Designing a helical minibinder against a Flavobacteriaceae peptidase

The site on this Flavobacteriaceae peptidase is a largely nonpolar helical surface bordered by charged and polar residues. A binder must cover its aliphatic and aromatic side chains while accommodating the glutamates and lysines at the rim. The candidate here is a helical minibinder of 67 residues. All structures and binding effects described are computed predictions, not laboratory measurements.

Target sequence: MQFELEELDKVLIAASAVIPVFGFKEWHYTNLSGILLYPDNFNEDMQFSSKDNSRNIGGIVGNGRFEKQMILSKKALYHGFKNTTDKSNTGIHEFVHLIDKLDDRTDGVPERLMEHQYAIPWLNLIHKEMEAINDNHSDIRKYGGTNQAEFFAVASEYFFERADLLKRKHPELYGMLVECFRQEPST

Starting binder sequence: MTLRELAEKMFEIQRRINDGEDAKEAVEEFEEDLKEFKEDNDLDDPKDRILFNALLAMARVFAPALR

The predicted pose of the binder on its target:
């Protein structure tokens, strides 16, 4: 089901893959062997019925038959770079899941990125932030309140897309994500 | 300068950084090229705007990595 990639598709996939890991000297997605793009012929008559509480319908990181595959909607990929203010980027979201999945669990604690002494502070912060989301006291997308893995991915989208705003609204979260990604995207 | 040429510069910078080569001047030039492109073009075509936004996002990660 893989379509021939356009040059723009290649640039957007490259940006999505590189942005989260650029703070590291060398990075290899050893858990990725292919990327499957859905055709961009989806419209409202043919769209999948809407929300899956456990994952974004614009992309998934595969299991089983699709292990080591990332599946993306071309529409969602393009939207992530078209709208730079809505704190949403499906491409970044799914690559962050791949980073998180390297410890054989998608649990919102990316062991490859985080030293052991920071795991407890990180989990405490996640729980605090997810409570705020679920109580409607946060500007972080509601999907980030679903579970820890989705929180990490959603917070990372916010971090890379609206870094100055994240730093202002969520300074502790921003600081932990700086340590996690080894990047300071806020000016 | 065209969006294709800007994308080619982005990939060359990425290659230089990955290979451990000096890219500081290339990143500074890339940032200026993006600024000039934005000033000189309306970016009315949605595909052009999407590509430009991706290139700008890459510039924002390139610059801190060199410091």

The binder's third helix lies along the site, from Leu8 to Phe22 of the target, with its first helix alongside. Every mutation is in the binder, and each mutant is compared with the parent, the best design up to that point.

The first mutant changes Val61 to Leu in the third helix, where valine rests against the target's Ile19 and Phe22. Computed binding goes down. Leucine reaches the same partners, so the contacts do not explain the loss, and the starting design remains the parent.

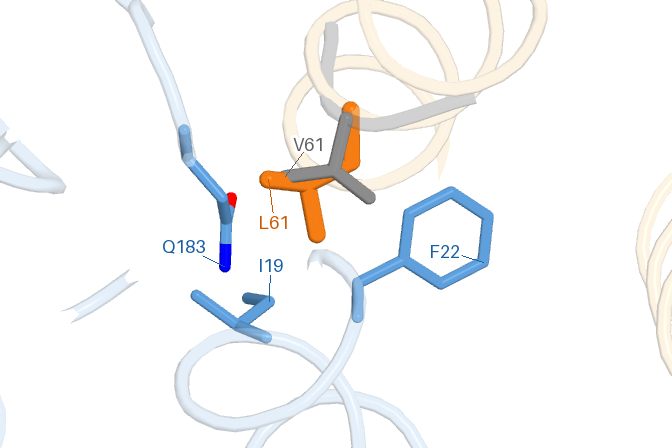
Val61 to Leu beside target Ile19, Phe22 and Gln183, with the old side chain gray, the new one orange and target residues blue. These views use one predicted model apiece and draw its polar contacts as dashes; the description keeps to bonds found in a majority of the models.

Leu51 to Met alters a third-helix residue that covers the target's Leu8 and Val11. This is expected to enhance affinity, and the mutant becomes the parent. Methionine keeps those contacts and reaches target Glu7, while binder Ile50 gains target Leu8 and binder Asn53 adds a hydrogen bond to the backbone of target Lys82. A flexible, unbranched chain may let the helix settle more closely.

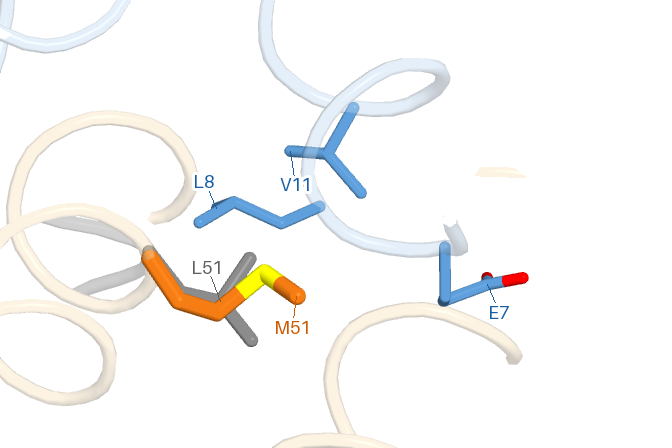
Leu51 to Met with target Glu7, Leu8 and Val11.

Met10 to Arg, in the first helix, is paired with Met58 to Arg, in the third. Met10 touches target Val11, and Met58 lies over target Ala15, Val18 and Ile19. The mutant is far less likely to bind, by the model, which finds no reliable placement for it. Burying charge against nonpolar residues is probably costly, though either arginine could be responsible.

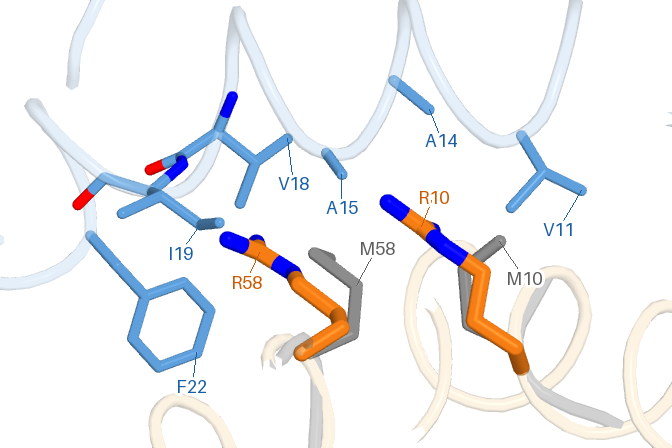
Met58 to Arg and Met10 to Arg, overlaid on the parent's pose, with target Val11, Ala15, Val18 and Ile19.

Glu31 to Ile, at a second-helix position with no stable target contact, comes with Val61 to Leu, at the contact with target Ile19 and Phe22. The pair is predicted to strengthen binding, and both pass into the parent. Ile31 stays off the target, and Leu61 keeps valine's partners. Since Leu61 alone was unfavorable earlier, Ile31 may help through the binder's own fold, or leucine may fit differently with Met51 present. The contacts do not settle this.

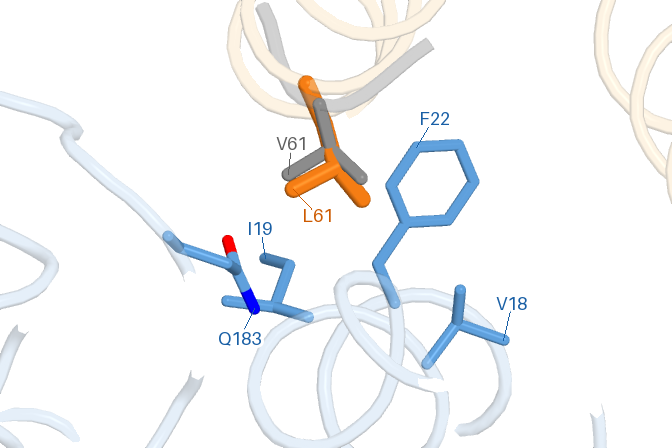
Val61 to Leu with target Val18, Ile19, Phe22 and Gln183.

Met51 to Phe puts a ring where methionine meets the target's Glu7, Leu8 and Val11. It is expected to reduce affinity, so methionine stays. Phenylalanine retains these partners, and binder Lys47 picks up target Tyr78. The rigid ring may follow this surface less well than a flexible chain.

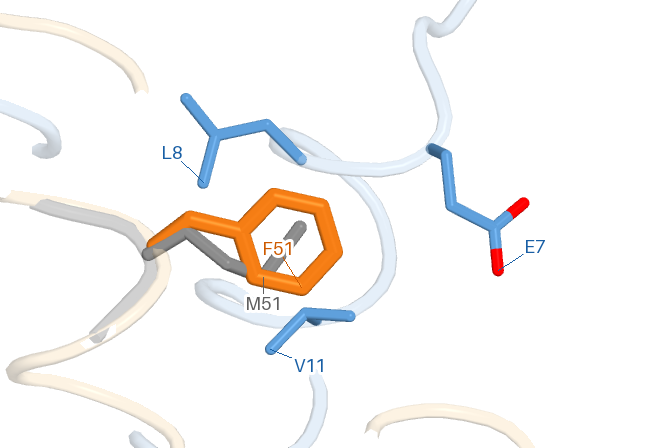
Met51 to Phe with target Glu7, Leu8 and Val11.

Arg49 to Gln and Asn53 to Val both fall in the third helix. Arg49 has no persistent partner in the parent, whereas Asn53 hydrogen-bonds to the backbone of target Phe81 and touches target Thr84. Computed binding goes down sharply. Gln49 makes no lasting contact, and Val53 only grazes asparagine's partners. Valine's side chain cannot hydrogen-bond, which is the likelier cause, although the mutations are not separated.

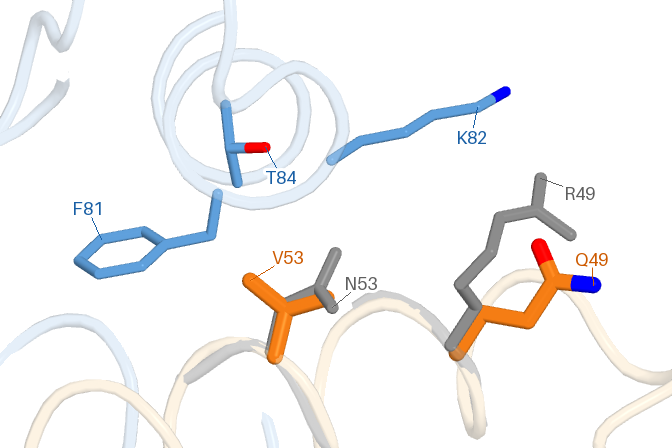
Asn53 to Val and Arg49 to Gln with target Phe81, Lys82 and Thr84.

Met10 to His changes the first-helix residue lying on target Val11. The mutation is predicted to weaken binding greatly. Histidine loses that contact, and binder Phe11, Met51 and Met58 lose target Val11, Glu7 and Val18, respectively. The shorter, more polar side chain seems to loosen packing across both helices.

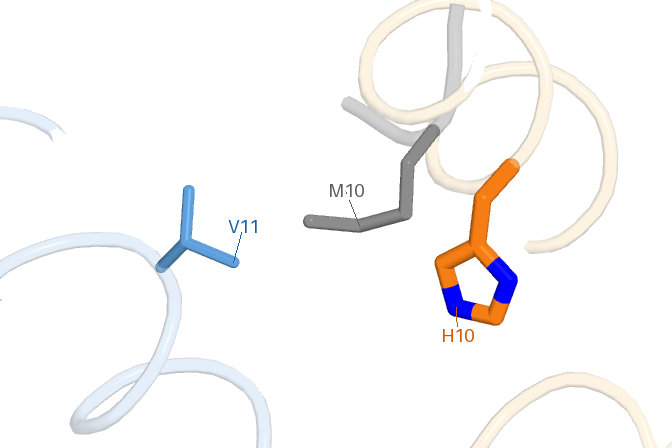
Met10 to His with target Val11.

The next mutant combines Ala7 to Lys with Met51 to Phe. Ala7, in the first helix, just brushes target Glu7 and Val11, while Met51 covers both of these and target Leu8. By the model, this mutant is much less likely to bind. Lys7 forms a salt bridge with target Glu7 and touches target Val11, but Phe51 loses the glutamate, and binder Met10 and Phe11 lose the valine. Phe51 alone cost less, which suggests that lysine disrupts more than its salt bridge repays.

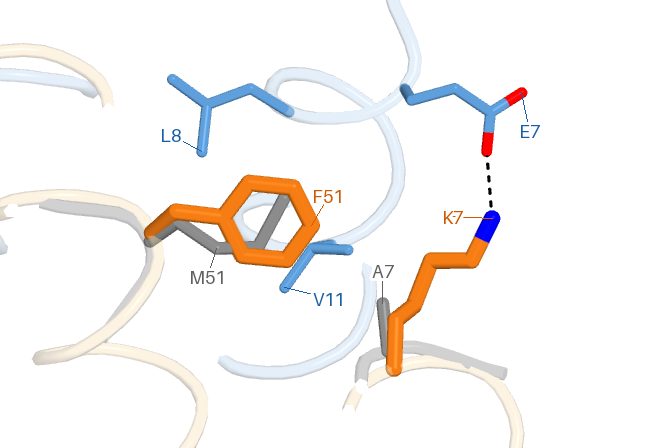
Met51 to Phe and Ala7 to Lys with target Glu7, Leu8 and Val11.

Gln14 to Met, in the first helix, accompanies Leu61 to Tyr. Glutamine sits against target Val18, and leucine against target Ile19 and Phe22. A large reduction in affinity is expected. Met14 shifts to target Ala14, while Tyr61 keeps leucine's partners and extends to target Gln183. Either the lost valine contact or the bulk of tyrosine could be the cause.

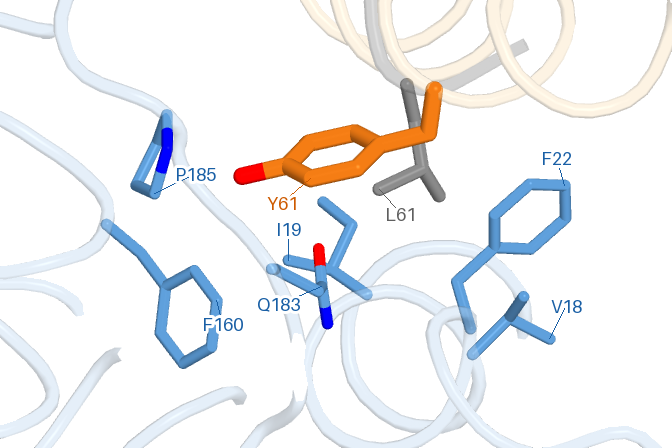
Leu61 to Tyr with target Val18, Ile19, Phe22, Phe160, Gln183 and Pro185.

Phe11 to Leu replaces a first-helix ring that spans the target's Lys10, Val11 and Ala14. Computed binding falls steeply. Leucine makes only a glancing contact with target Ala14, so nonpolar character alone appears insufficient without the ring's reach and breadth.

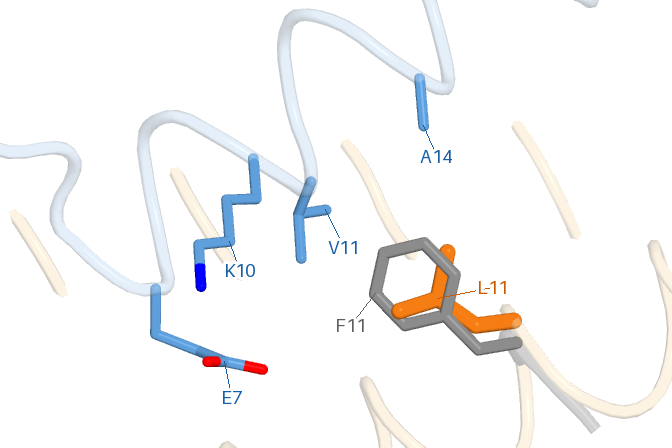
Phe11 to Leu with target Glu7, Lys10, Val11 and Ala14.

Asn53 to Glu is tried with Met58 to Ile. These replace the hydrogen bond donor to target Phe81 and the chain covering target Ala15, Val18 and Ile19. The mutant is far less likely to bind, by the model, and has no dependable bound structure. A charged glutamate cannot donate to a backbone carbonyl, and isoleucine is shorter and more rigid than methionine, so either might spoil the fit.

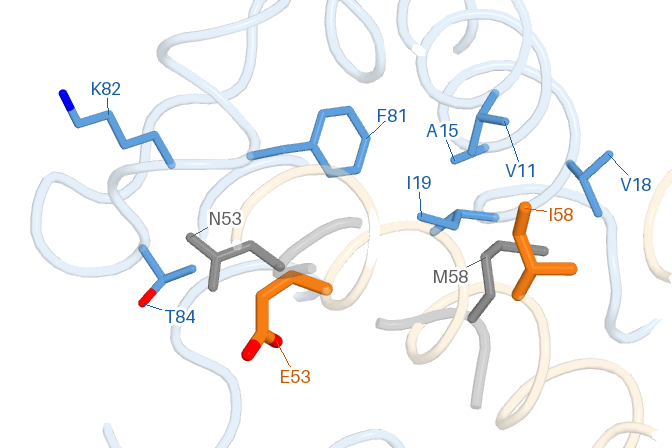
Asn53 to Glu and Met58 to Ile with target Ala15, Val18, Ile19, Phe81 and Thr84.

Ala54 to Met lengthens a third-helix side chain facing target Phe81. This is predicted to weaken binding severely. Methionine adds target Val11, Leu12 and Ala15, and contacts appear elsewhere, including a salt bridge from binder Arg4 to target Glu7. However, binder Met10, Ile50 and Met51 lose target Val11, Leu8 and Glu7, respectively. The larger residue probably wedges the binder out of its preferred position.

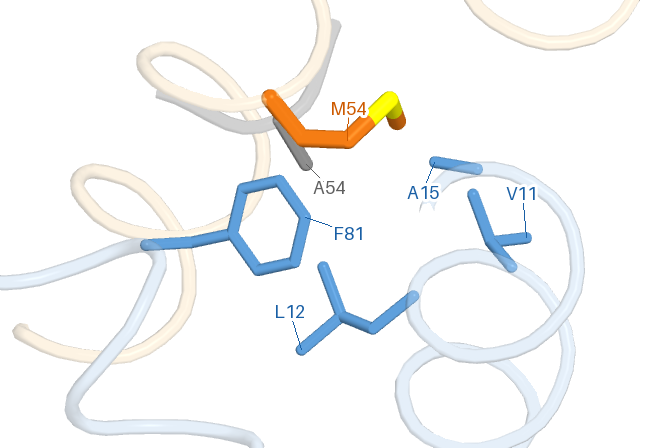
Ala54 to Met with target Val11, Leu12, Ala15 and Phe81.

Arg49 to Ile and Asn53 to Gln return to the arginine without a steady partner and the asparagine bonded to target Phe81. Computed binding goes down. Ile49 stays clear of the target, and Gln53 touches target Thr84 but loses the hydrogen bond. An extra methylene may misplace the amide, though a contribution from Ile49 cannot be excluded.

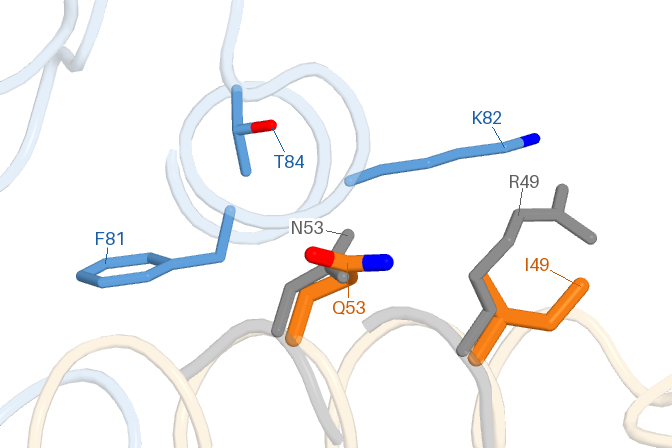
Asn53 to Gln and Arg49 to Ile with target Phe81, Lys82 and Thr84.

Ala7 to Gly and Leu55 to Glu alter first- and third-helix residues that lightly touch target Val11, with Ala7 also brushing target Glu7. Together they are expected to reduce affinity substantially. Gly7 has no stable contact, Glu55 still skims the valine, and binder Arg4 now lies against target Glu7. These small shifts explain little, but glycine may destabilize its helix, and glutamate brings charge beside a nonpolar patch.

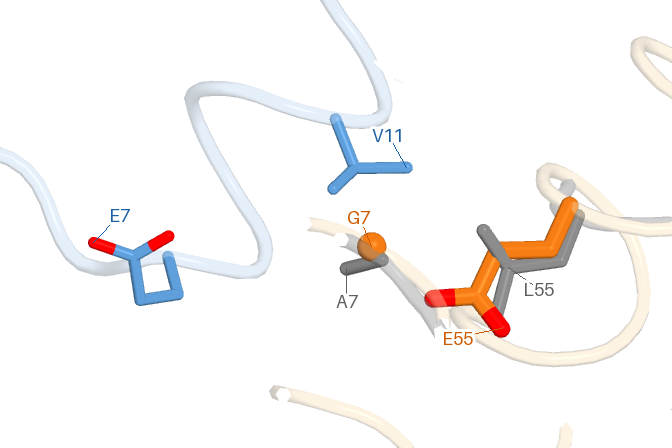
Ala7 to Gly and Leu55 to Glu with target Glu7 and Val11.

Ala7 to Leu enlarges the residue at the fringe of target Glu7 and Val11, while Met58 to Arg changes the one over target Ala15, Val18 and Ile19. The model rates this mutant far less likely to bind and cannot place it with confidence. Arg58 is common to this and the earlier double-arginine mutant, making buried charge a plausible cause, but Leu7 may also crowd the interface.

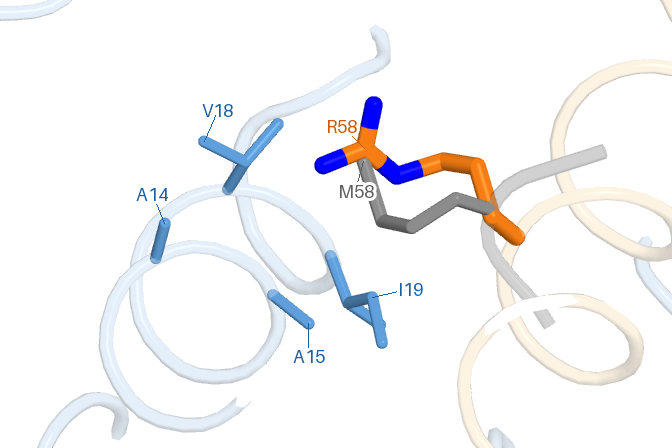
Met58 to Arg with target Ala14, Ala15, Val18 and Ile19.

Ala54 to Tyr and Leu61 to Tyr introduce rings where alanine meets target Phe81 and leucine meets target Ile19 and Phe22. Binding is predicted to weaken drastically, and no convincing complex emerges. Crowding would agree with the earlier Met54 and Tyr61 mutants, although neither tyrosine is tested alone.

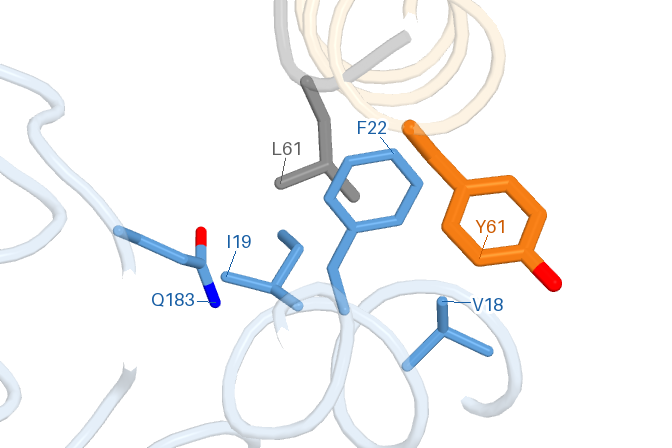
Leu61 to Tyr with target Val18, Ile19, Phe22 and Gln183.

Ala23 to Ser, in a loop with no regular target contact, is combined with Ala65 to Leu, where the third helix touches target Phe22. Computed binding goes up, and both mutations are kept. Ser23 remains off the interface, and Leu65 lies against the same ring. Leucine may cover it more fully, but an effect of serine on the loop is also possible.

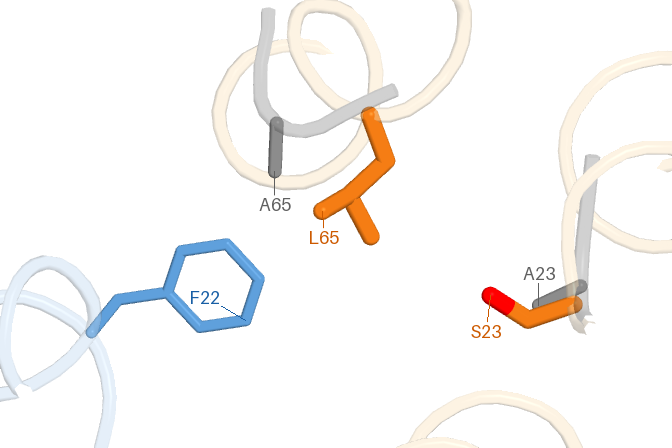
Ala65 to Leu and Ala23 to Ser with target Phe22.

This mutant is the best design overall, carrying Ala23 to Ser, Glu31 to Ile, Leu51 to Met, Val61 to Leu and Ala65 to Leu. Its interface is modelled with confidence, and it is far more likely to bind than the starting design, by the model.

Final binder sequence: MTLRELAEKMFEIQRRINDGEDSKEAVEEFIEDLKEFKEDNDLDDPKDRIMFNALLAMARLFAPLLR

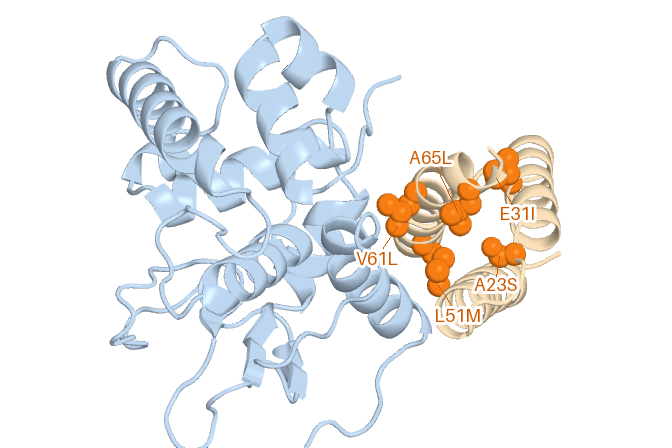
The final complex, with the target pale blue, the binder pale orange and side chains that differ from the start as orange spheres.

The predictions favor closely fitted nonpolar packing along the target's helix. Around target Leu8 and Val11, they favor flexible methionines at binder positions 10 and 51 and a broad ring at 11, with Ile50 alongside. Binder Met58 covers target Ala15, Val18 and Ile19, while Ile17, Leu61, Phe62 and Leu65 gather around target Phe22. The support for these two leucines, and for Ile31 and Ser23 away from the interface, comes only from paired mutations. Facing target Phe81, the model prefers a small alanine at binder position 54 and retains asparagine at 53 for its backbone hydrogen bond.

The predictions argue against bulk at binder position 54, phenylalanine at 51, histidine at 10 and a smaller side chain at 11. Less directly, they discourage charge at 55 or 58, tyrosine at 61, and replacing Ala7 or Asn53. A new contact or salt bridge is unlikely to improve computed binding if it displaces the packing around target Val11.